# Fitting an antibody to a bacterial DUF6883 protein

The target is a bacterial DUF6883 domain-containing protein: MGFLVPRSKLTEYLLNPRHPEGGSKARFFLSRGFPVDAPEVLEAALLAHAQAAQEVQRRPGLYGDGEVLVLRGPLVCPTGPVLLQSVWYRGEGEDTFRLVTAYPWREK

The starting binder is an antibody Fv: VH: QVQLVQSGAEVKKPGSSVKVSCKASGYTSYDYIIHWVRQAPGQGLEWMGIILPALGKTYYNQRFKGRVTITADESTSTAYMELSSLRSEDTAVYYCARELLLDDEIQYWGQGTLVTVSS VL: DIVMTQTPLSLSVTPGQPASISCRSSQSLLQSDGDSLLHWYLQKPGQSPQLLIYKASNRYSGVPDRFSGSGSGTDFTLKISRVEAEDVGVYYCMQTLRKPLTFGQGTKLEIK

Co-folded model of the target and the binder:
Amino acid sequence: MGFLVPRSKLTEYLLNPRHPEGGSKARFFLSRGFPVDAPEVLEAALLAHAQAAQEVQRRPGLYGDGEVLVLRGPLVCPTGPVLLQSVWYRGEGEDTFRLVTAYPWREK
Amino acid sequence: QVQLVQSGAEVKKPGSSVKVSCKASGYTSYDYIIHWVRQAPGQGLEWMGIILPALGKTYYNQRFKGRVTITADESTSTAYMELSSLRSEDTAVYYCARELLLDDEIQYWGQGTLVTVSS
Amino acid sequence: DIVMTQTPLSLSVTPGQPASISCRSSQSLLQSDGDSLLHWYLQKPGQSPQLLIYKASNRYSGVPDRFSGSGSGTDFTLKISRVEAEDVGVYYCMQTLRKPLTFGQGTKLEIK
């Protein structure tokens, strides 16, 4: 199962504290030690997380246009590991899941 | 506790355009889907299209493809539907509705916006 | 496009009596995970549609238990065990399996 983190997702969303919807997520990743000027560090951590994480939910169809996958598992941060939930999308006929969003997960 | 509030009723001439807004209040998340559905007087529901901002995707019912544009402004939690080249048969109530990306059902509907097209 | 056909289109019911509405799709609505992506909405007079039943048989939160849904694949049924005055309005089935998303024609329920 292939995973991809689009560069724009890293630079414009997850590491951009000024993003209107994603600012709090960006502040989280920065507080865990991920550098703005080296987005490949967060990319590598997210890909490792995706390979090791547990599938917790799947939406197998998006009106006939692919599927959404929800993963939960450790993200290894510069400051130590945290539990992360991540959301991925694979278009119809594609073989790679692209990152939609990711955020810390806390037990209820 | 999500509430969808739409812009007010409009009266338009044939050939013009209308842009209806749909503002979400309460808690909103990045992983939502906004649907646009219309209903002509005394008629059934007709799906117009959706926007999924988190995926950068917009899908249109091909019946409207040349005339409908759906956009979102995430900074104001507002979605827009613009219908161009209006005809009298476009007279309808236009609804926005919200679905969470991880669900398969629409749970919240706006109050509707009446658009009347008359010469 | 998946065509959704409701029967009857109009229904007049004595209060306290049962009602049944059929919805048939031109293609199977069964998703690979076993869910049928067929949903039921009620539009009360002068109101926006409201969700009653999702994925064929699941009652949405706050919906009275006199409403039930059944069916799979192409044939679906909404049942109201005892119709009340507040149940008047137009009932729509909707499929979300494939774009364009489509509704049935609606079934108008009235009290005799």

Binder residues carry H: or L: for the heavy or light chain, and target residues have no prefix. Numbering runs sequentially along each chain. Every structure and binding outcome here is computed, with nothing measured.

The site includes a loop bearing L62 and Y63, strands with hydrophobic V68, V70, Y89 and V100, and helical K9 and Y13. Initially, both antibody chains surround Y63, while R59 and D65 form salt bridges with the heavy chain. Each mutant is built on and compared with the best design so far, the working design.

## Mutant 1

H:I50→L / L:D33→L / L:T96→R probably impairs predicted binding. Both H:L50 and L:R96 still rest against Y63, and L:L33 meets R59 instead of P60. Elsewhere, H:I33 slips from Y63 to L62, and H:E99 loses its salt bridge to R59. A long arginine may crowd the tyrosine's surroundings, though no replacement is tested alone.

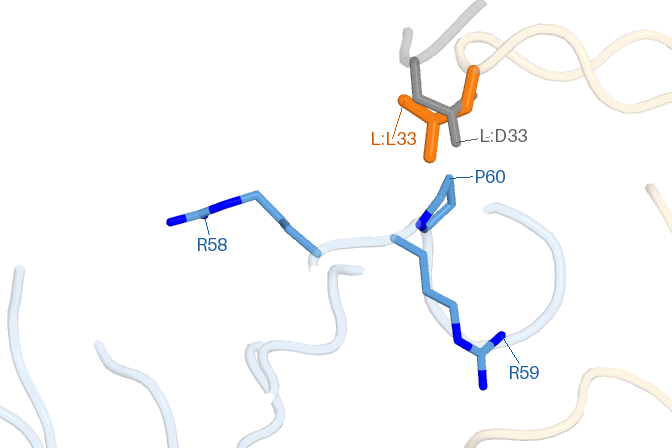
L:D33→L near R58, R59 and P60, with the old side chain gray, the new one orange and target residues blue. Each close-up shows one of several predicted models, with close polar atoms joined by dashes; the discussion ignores those that don't recur across predictions.

## Mutant 2

The model says H:I33→Q / H:D103→Y / L:T96→V weakens the interface. Originally H:I33 and L:T96 flank Y63, and H:D103 makes a backbone hydrogen bond to R59. The mutant cannot be placed reliably, so its contacts are unknown. Changing the neighbors of Y63 may spoil its fit.

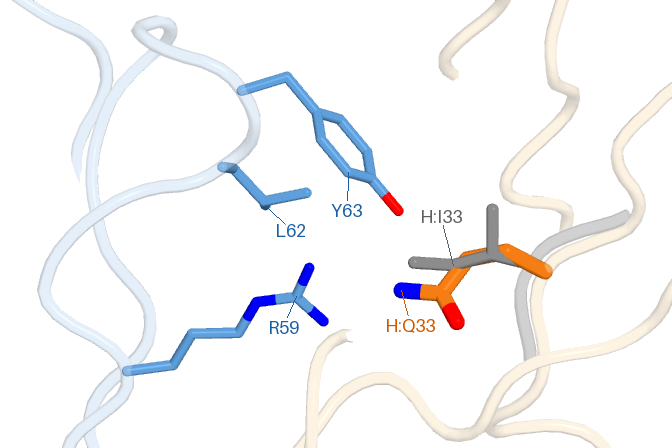
H:I33→Q laid onto the earlier pose, with R59, L62 and Y63.

## Mutant 3

Note that H:L101→F / L:K99→Q is expected to weaken the complex. H:L101 lies against V68 and bonds through backbone to R59, while L:K99 shares a backbone hydrogen bond with Y63. No dependable structure emerges to explain the loss, although phenylalanine may suit the leucine's space poorly.

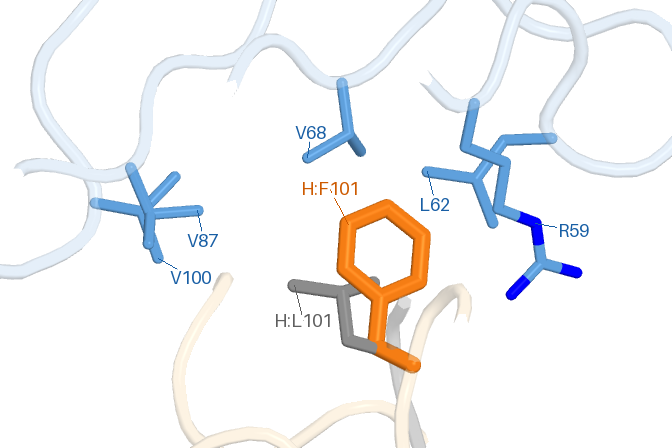
H:L101→F laid onto the earlier pose, among R59, L62, V68, V87 and V100.

## Mutant 4

In predicted binding, H:S29→A / L:L97→V is neither a gain nor a loss. H:A29 grazes E21, where serine had no stable contact. L:V97 gives up leucine's backbone hydrogen bond with G64, and the H:E99 bridge to R59 goes too. New contacts from H:Y30 to K9 and H19, and from H:D31 to T101, may compensate. The starting design stays.

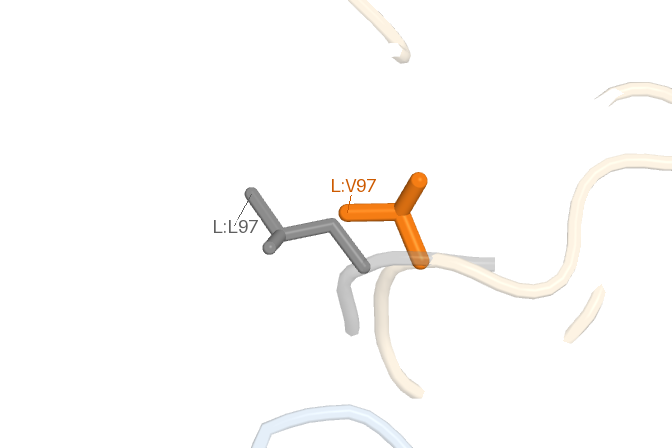
L:L97→V, with no target residue close enough to draw.

## Mutant 5

L:D33→T / L:L97→I probably makes little difference to predicted binding. L:T33 leaves P60 and only brushes R59, while L:I97 loses the bond to G64. That bond has now vanished twice without a net cost, suggesting it is dispensable. Neither replacement is kept.

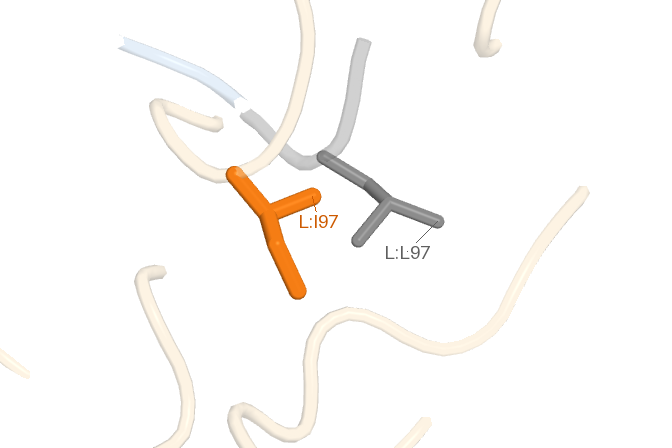
L:L97→I, with no target residue within drawing range.

## Mutant 6

The model says H:L100→H / H:D103→K / L:K99→N greatly strengthens the interface. Oddly, each position touches the target less. H:H100 drops a faint contact with R59, H:K103 loses the backbone bond to R59, and L:N99 only skims Y63, having lost its own backbone bond.

The gains lie in the first heavy-chain binding loop, CDR-H1: H:T28 meets E21, H:Y30 meets K9 and H:D31 meets T101. Mutant 4 gains similar contacts without benefit, however, so they do not fully explain the jump. All three replacements enter the working design.

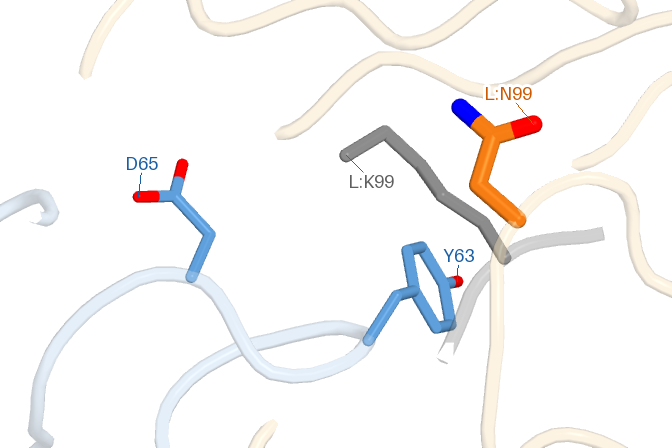
L:K99→N beside Y63 and D65.

## Mutant 7

H:L55→D / H:R98→N / L:S32→R is expected to weaken the complex severely. H:L55 sits against Y89, V100 and the target's R98, whereas aspartate ends up near the similarly negative E94. H:N98 loses arginine's salt bridge to E21, L:R32 drops a faint contact with P60, and the antibody shifts. Lost hydrophobic packing and poorer charge pairing are both plausible causes.

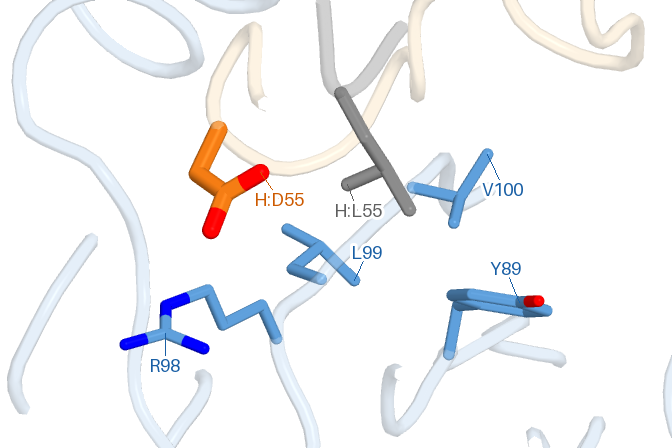
H:L55→D with target residues Y89, R98, L99 and V100.

## Mutant 8

In predicted binding, H:L102→F / L:R98→Y is a large step backward. H:L102 covers V70 and makes a backbone bond to R59, whereas L:R98 only grazes Y63 and G64. The more engaged leucine is the likelier sensitive spot, but the mutant's placement is too uncertain to tell.

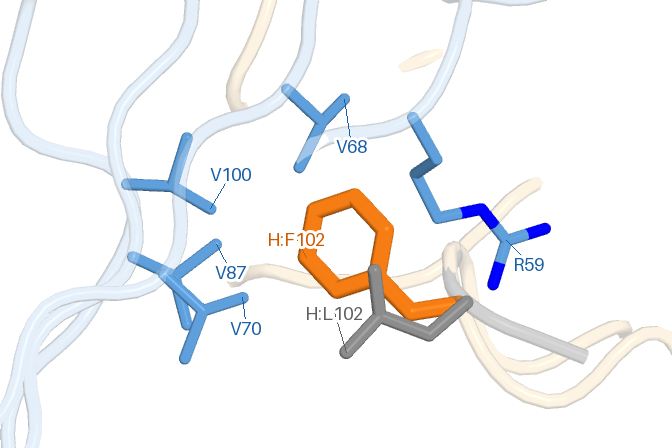
H:L102→F with R59, V68, V70, V87 and V100.

## Mutant 9

H:T28→V / H:Y32→F / H:L101→K probably impairs predicted binding sharply. As the antibody moves, H:V28 trades E21 for E12, and H:F32 loses E21 too. H:K101 abandons leucine's packing with L62 and V100, hydrogen-bonding to Y13 but approaching the positive K25. A charged side chain seems a poor substitute on this hydrophobic patch.

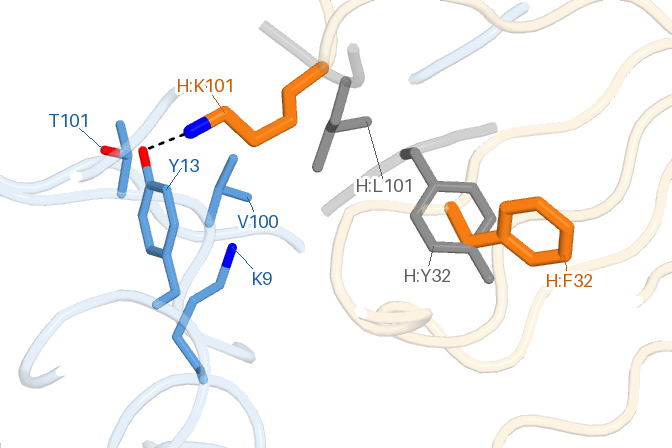
H:L101→K / H:Y32→F near K9, Y13, V100 and T101, with the old binder laid onto the new pose.

## Mutant 10

The model says H:Y30→P / L:L101→P leaves the interface about as strong. H:P30 loses tyrosine's hydrogen bond to K9, but keeps Y13 and reaches T101. L:P101 rests on Y63 as leucine did. Retained packing may be enough at both positions. The working design is unchanged.

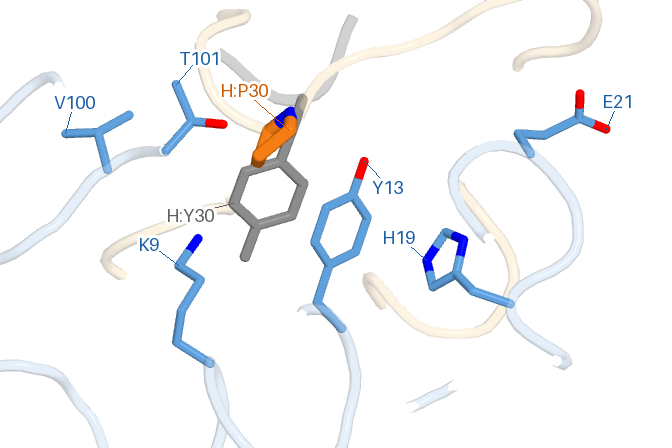
H:Y30→P with K9, Y13, E21 and T101.

## Mutant 11

Note that H:Y32→F / H:K57→R / H:L101→A is expected to weaken the complex greatly. Beforehand, H:Y32 touches E21, H:K57 pairs with D65 and leans on Y89, and H:L101 covers L62 and V100. No trustworthy arrangement emerges afterward. Alanine may leave that patch underfilled, though arginine's different shape could matter even with its charge preserved.

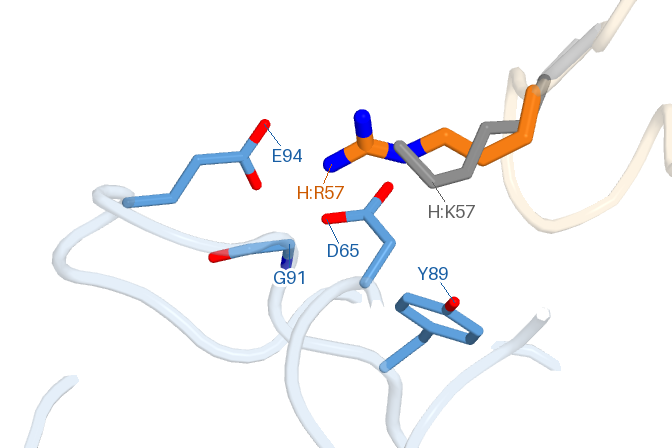
H:K57→R laid onto the earlier pose, near D65, Y89, G91 and E94.

## Mutant 12

In predicted binding, H:Y32→R / L:L101→P is roughly level with the working design, and is not kept. H:R32 gives up tyrosine's contact with E21, while L:P101 again stays against Y63. This tolerance at H:Y32 hints that the losses in mutants 9 and 11 owe more to their other shared position, H:L101.

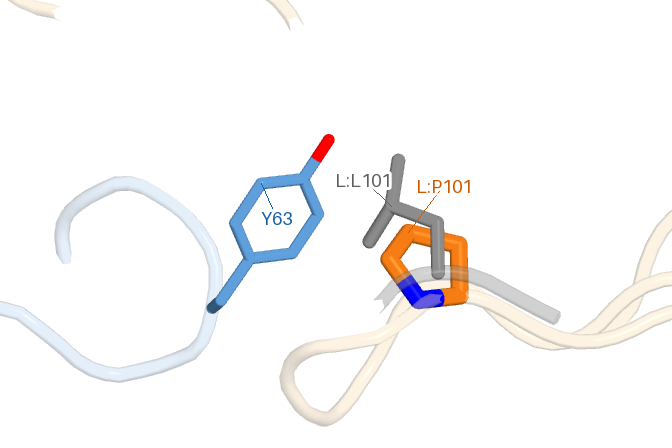
L:L101→P beside Y63.

## Mutant 13

H:E99→F / H:L101→F / H:D104→E probably impairs predicted binding. H:F101 keeps L62 and V100, adding V68, V87 and a backbone bond to R59. But H:F99 loses a light contact with Y63, and H:E104, though still acidic, loses the salt bridge to R59. Extra packing apparently fails to compensate, and the bridge may depend on side-chain length as well as charge.

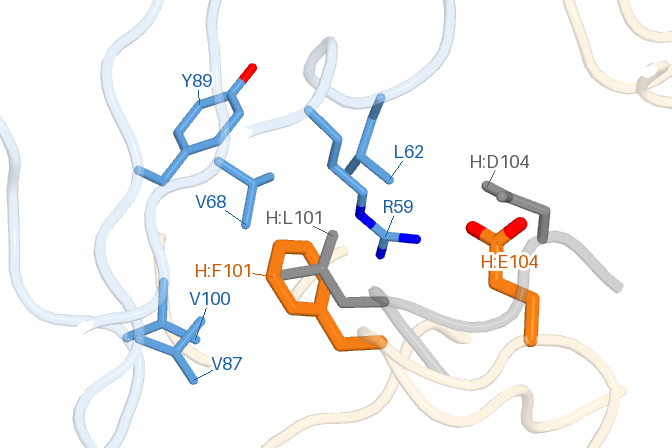
H:L101→F / H:D104→E with R59, L62, V68, V87 and V100.

## Mutant 14

The model says H:S29→K / H:A54→Y / L:Q31→A weakens the interface substantially. H:S29 only skims E21, but H:A54 nestles against V100 with a backbone bond to K9, and L:Q31 rests on P60. The mutant has no reliable docking position. Crowding by tyrosine and lost contact with P60 are both possible explanations.

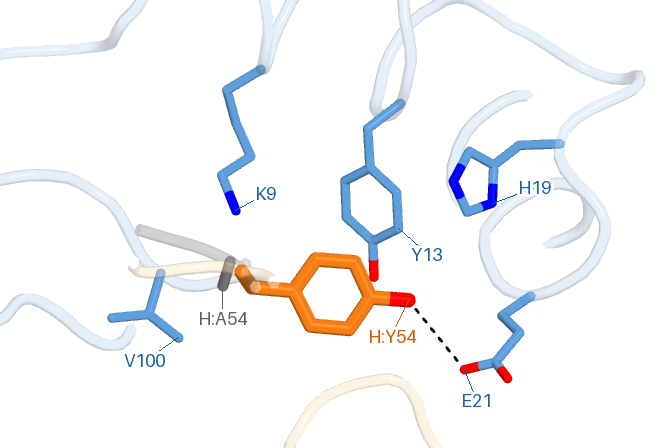
H:A54→Y with K9, Y13, H19, E21 and V100.

## Mutant 15

H:A54→E / H:Y59→V is expected to weaken the complex. H:E54 exchanges the backbone bond to K9 for a salt bridge, keeps V100 and adds Y13. H:V59 still touches L62 and D65, but loses Y63 and the hydrogen bond to D65. The new charge pair may be worth less than what alanine and tyrosine supplied, since exposed salt bridges compete with water.

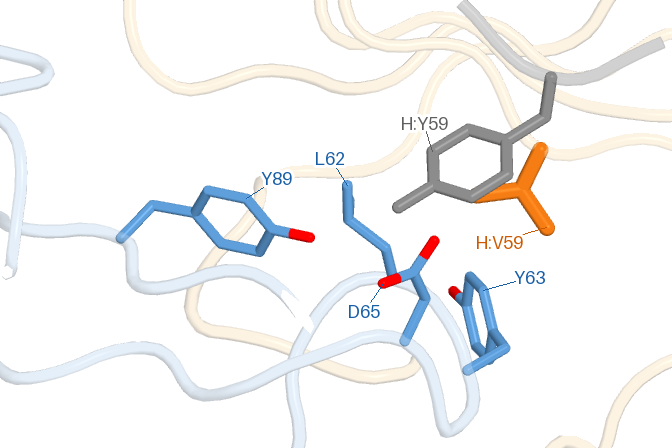
H:Y59→V with L62, Y63, D65 and Y89.

## Mutant 16

In predicted binding, H:D31→L / L:D33→N is an improvement over the working design. H:L31 lies against T101 as aspartate did, and L:N33, like its predecessor, makes no lasting contact. Elsewhere, H:H35 and H:E99 regain hydrogen bonds to Y63, and H:L52 returns to L62. Leucine is easier to bury than a charged aspartate, which may help, although the replacements are not tested separately. Both are carried forward.

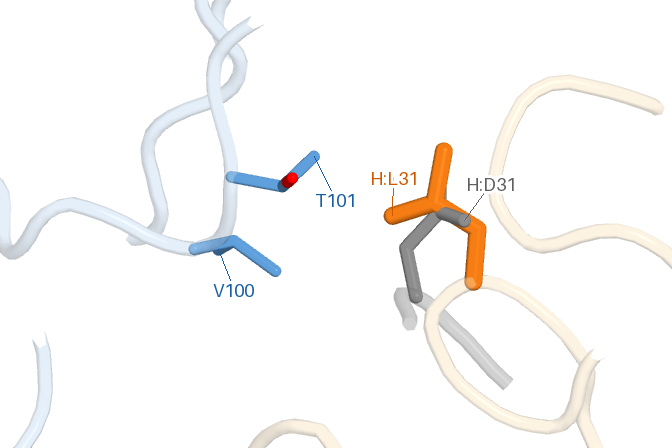
H:D31→L beside V100 and T101.

## Mutant 17

H:T28→N / H:L55→V probably makes little difference to predicted binding. H:N28 brushes E21 much as threonine did. The shorter H:V55 keeps Y89 but no longer reaches V100, and H:K57 loses its bridge to D65. New contacts, including H:L31 against V87, may offset this. Neither replacement is adopted.

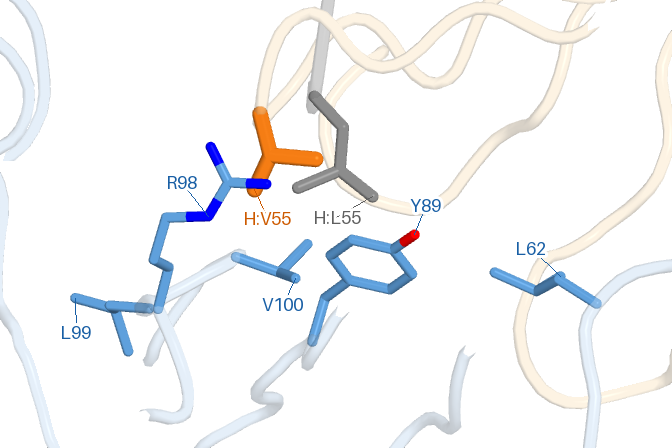
H:L55→V with target residues L62, Y89, R98, L99 and V100.

## Mutant 18

The model says H:S29→A / H:L55→Q / L:N99→S greatly weakens the interface. H:S29 and L:N99 have only glancing contacts, with E21 and Y63 respectively, while H:L55 covers Y89 and V100. The mutant's contacts cannot be assigned reliably. H:S29→A is tolerated in mutant 4, and polar H:Q55 echoes the aspartate of mutant 7, making it a reasonable suspect. L:S99 may also contribute.

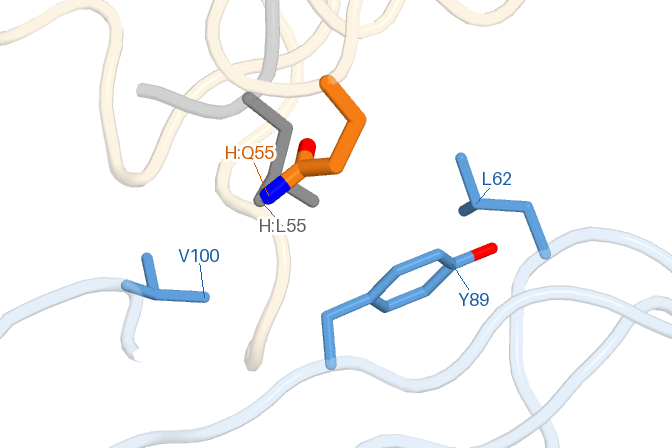
H:L55→Q with L62, Y89 and V100.

## What this target wants

The best design is mutant 16, predicted to bind far better than the start. It carries H:D31→L / H:L100→H / H:D103→K / L:D33→N / L:K99→N, and its interface is modelled with confidence.

Its sequence is: VH: QVQLVQSGAEVKKPGSSVKVSCKASGYTSYLYIIHWVRQAPGQGLEWMGIILPALGKTYYNQRFKGRVTITADESTSTAYMELSSLRSEDTAVYYCAREHLLKDEIQYWGQGTLVTVSS VL: DIVMTQTPLSLSVTPGQPASISCRSSQSLLQSNGDSLLHWYLQKPGQSPQLLIYKASNRYSGVPDRFSGSGSGTDFTLKISRVEAEDVGVYYCMQTLRNPLTFGQGTKLEIK

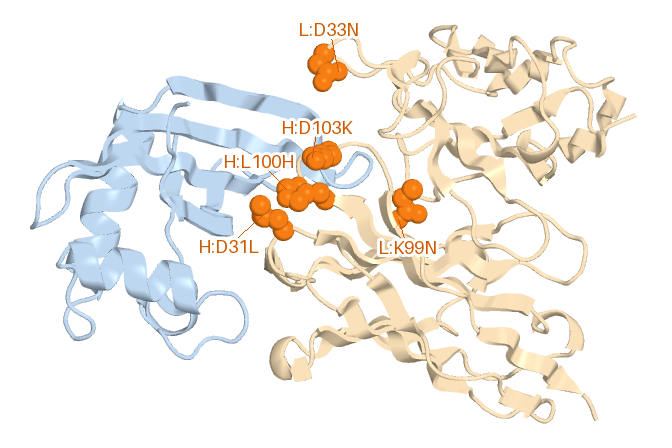
The whole final complex, with the target pale blue, the binder pale orange and side chains that differ from the start as orange spheres.

The predictions favor aliphatic side chains over the target's hydrophobic strands: H:L101 on V68, H:L102 on V70 and V87, and H:L55 on Y89 and V100, where valine is also tolerated. Nearby, they favor leucine at H:L31 against T101 and a small H:A54 beside K9. H:Y30 spreads over Y13 and its neighbors, though proline is tolerated there.

Y63 sits in a mixed pocket, with nonpolar walls from H:I50 and L:L101 and hydrogen bonds from H:H35 and H:E99. Beside it, H:L52 and H:Y59 cover L62, and L:Q31 meets P60. The best model also matches the target's charges, pairing H:D104 with R59, and H:K57 and the hydrogen-bonding H:Y59 with D65.

The predictions argue against polar or charged residues at H:L55, larger ones at H:A54, aromatic rings at H:L101 or H:L102, and shrinking or charging H:L101. Because every mutant combines replacements, these preferences remain inferences. Both predicted gains come from changing less engaged positions while leaving the central leucines in place.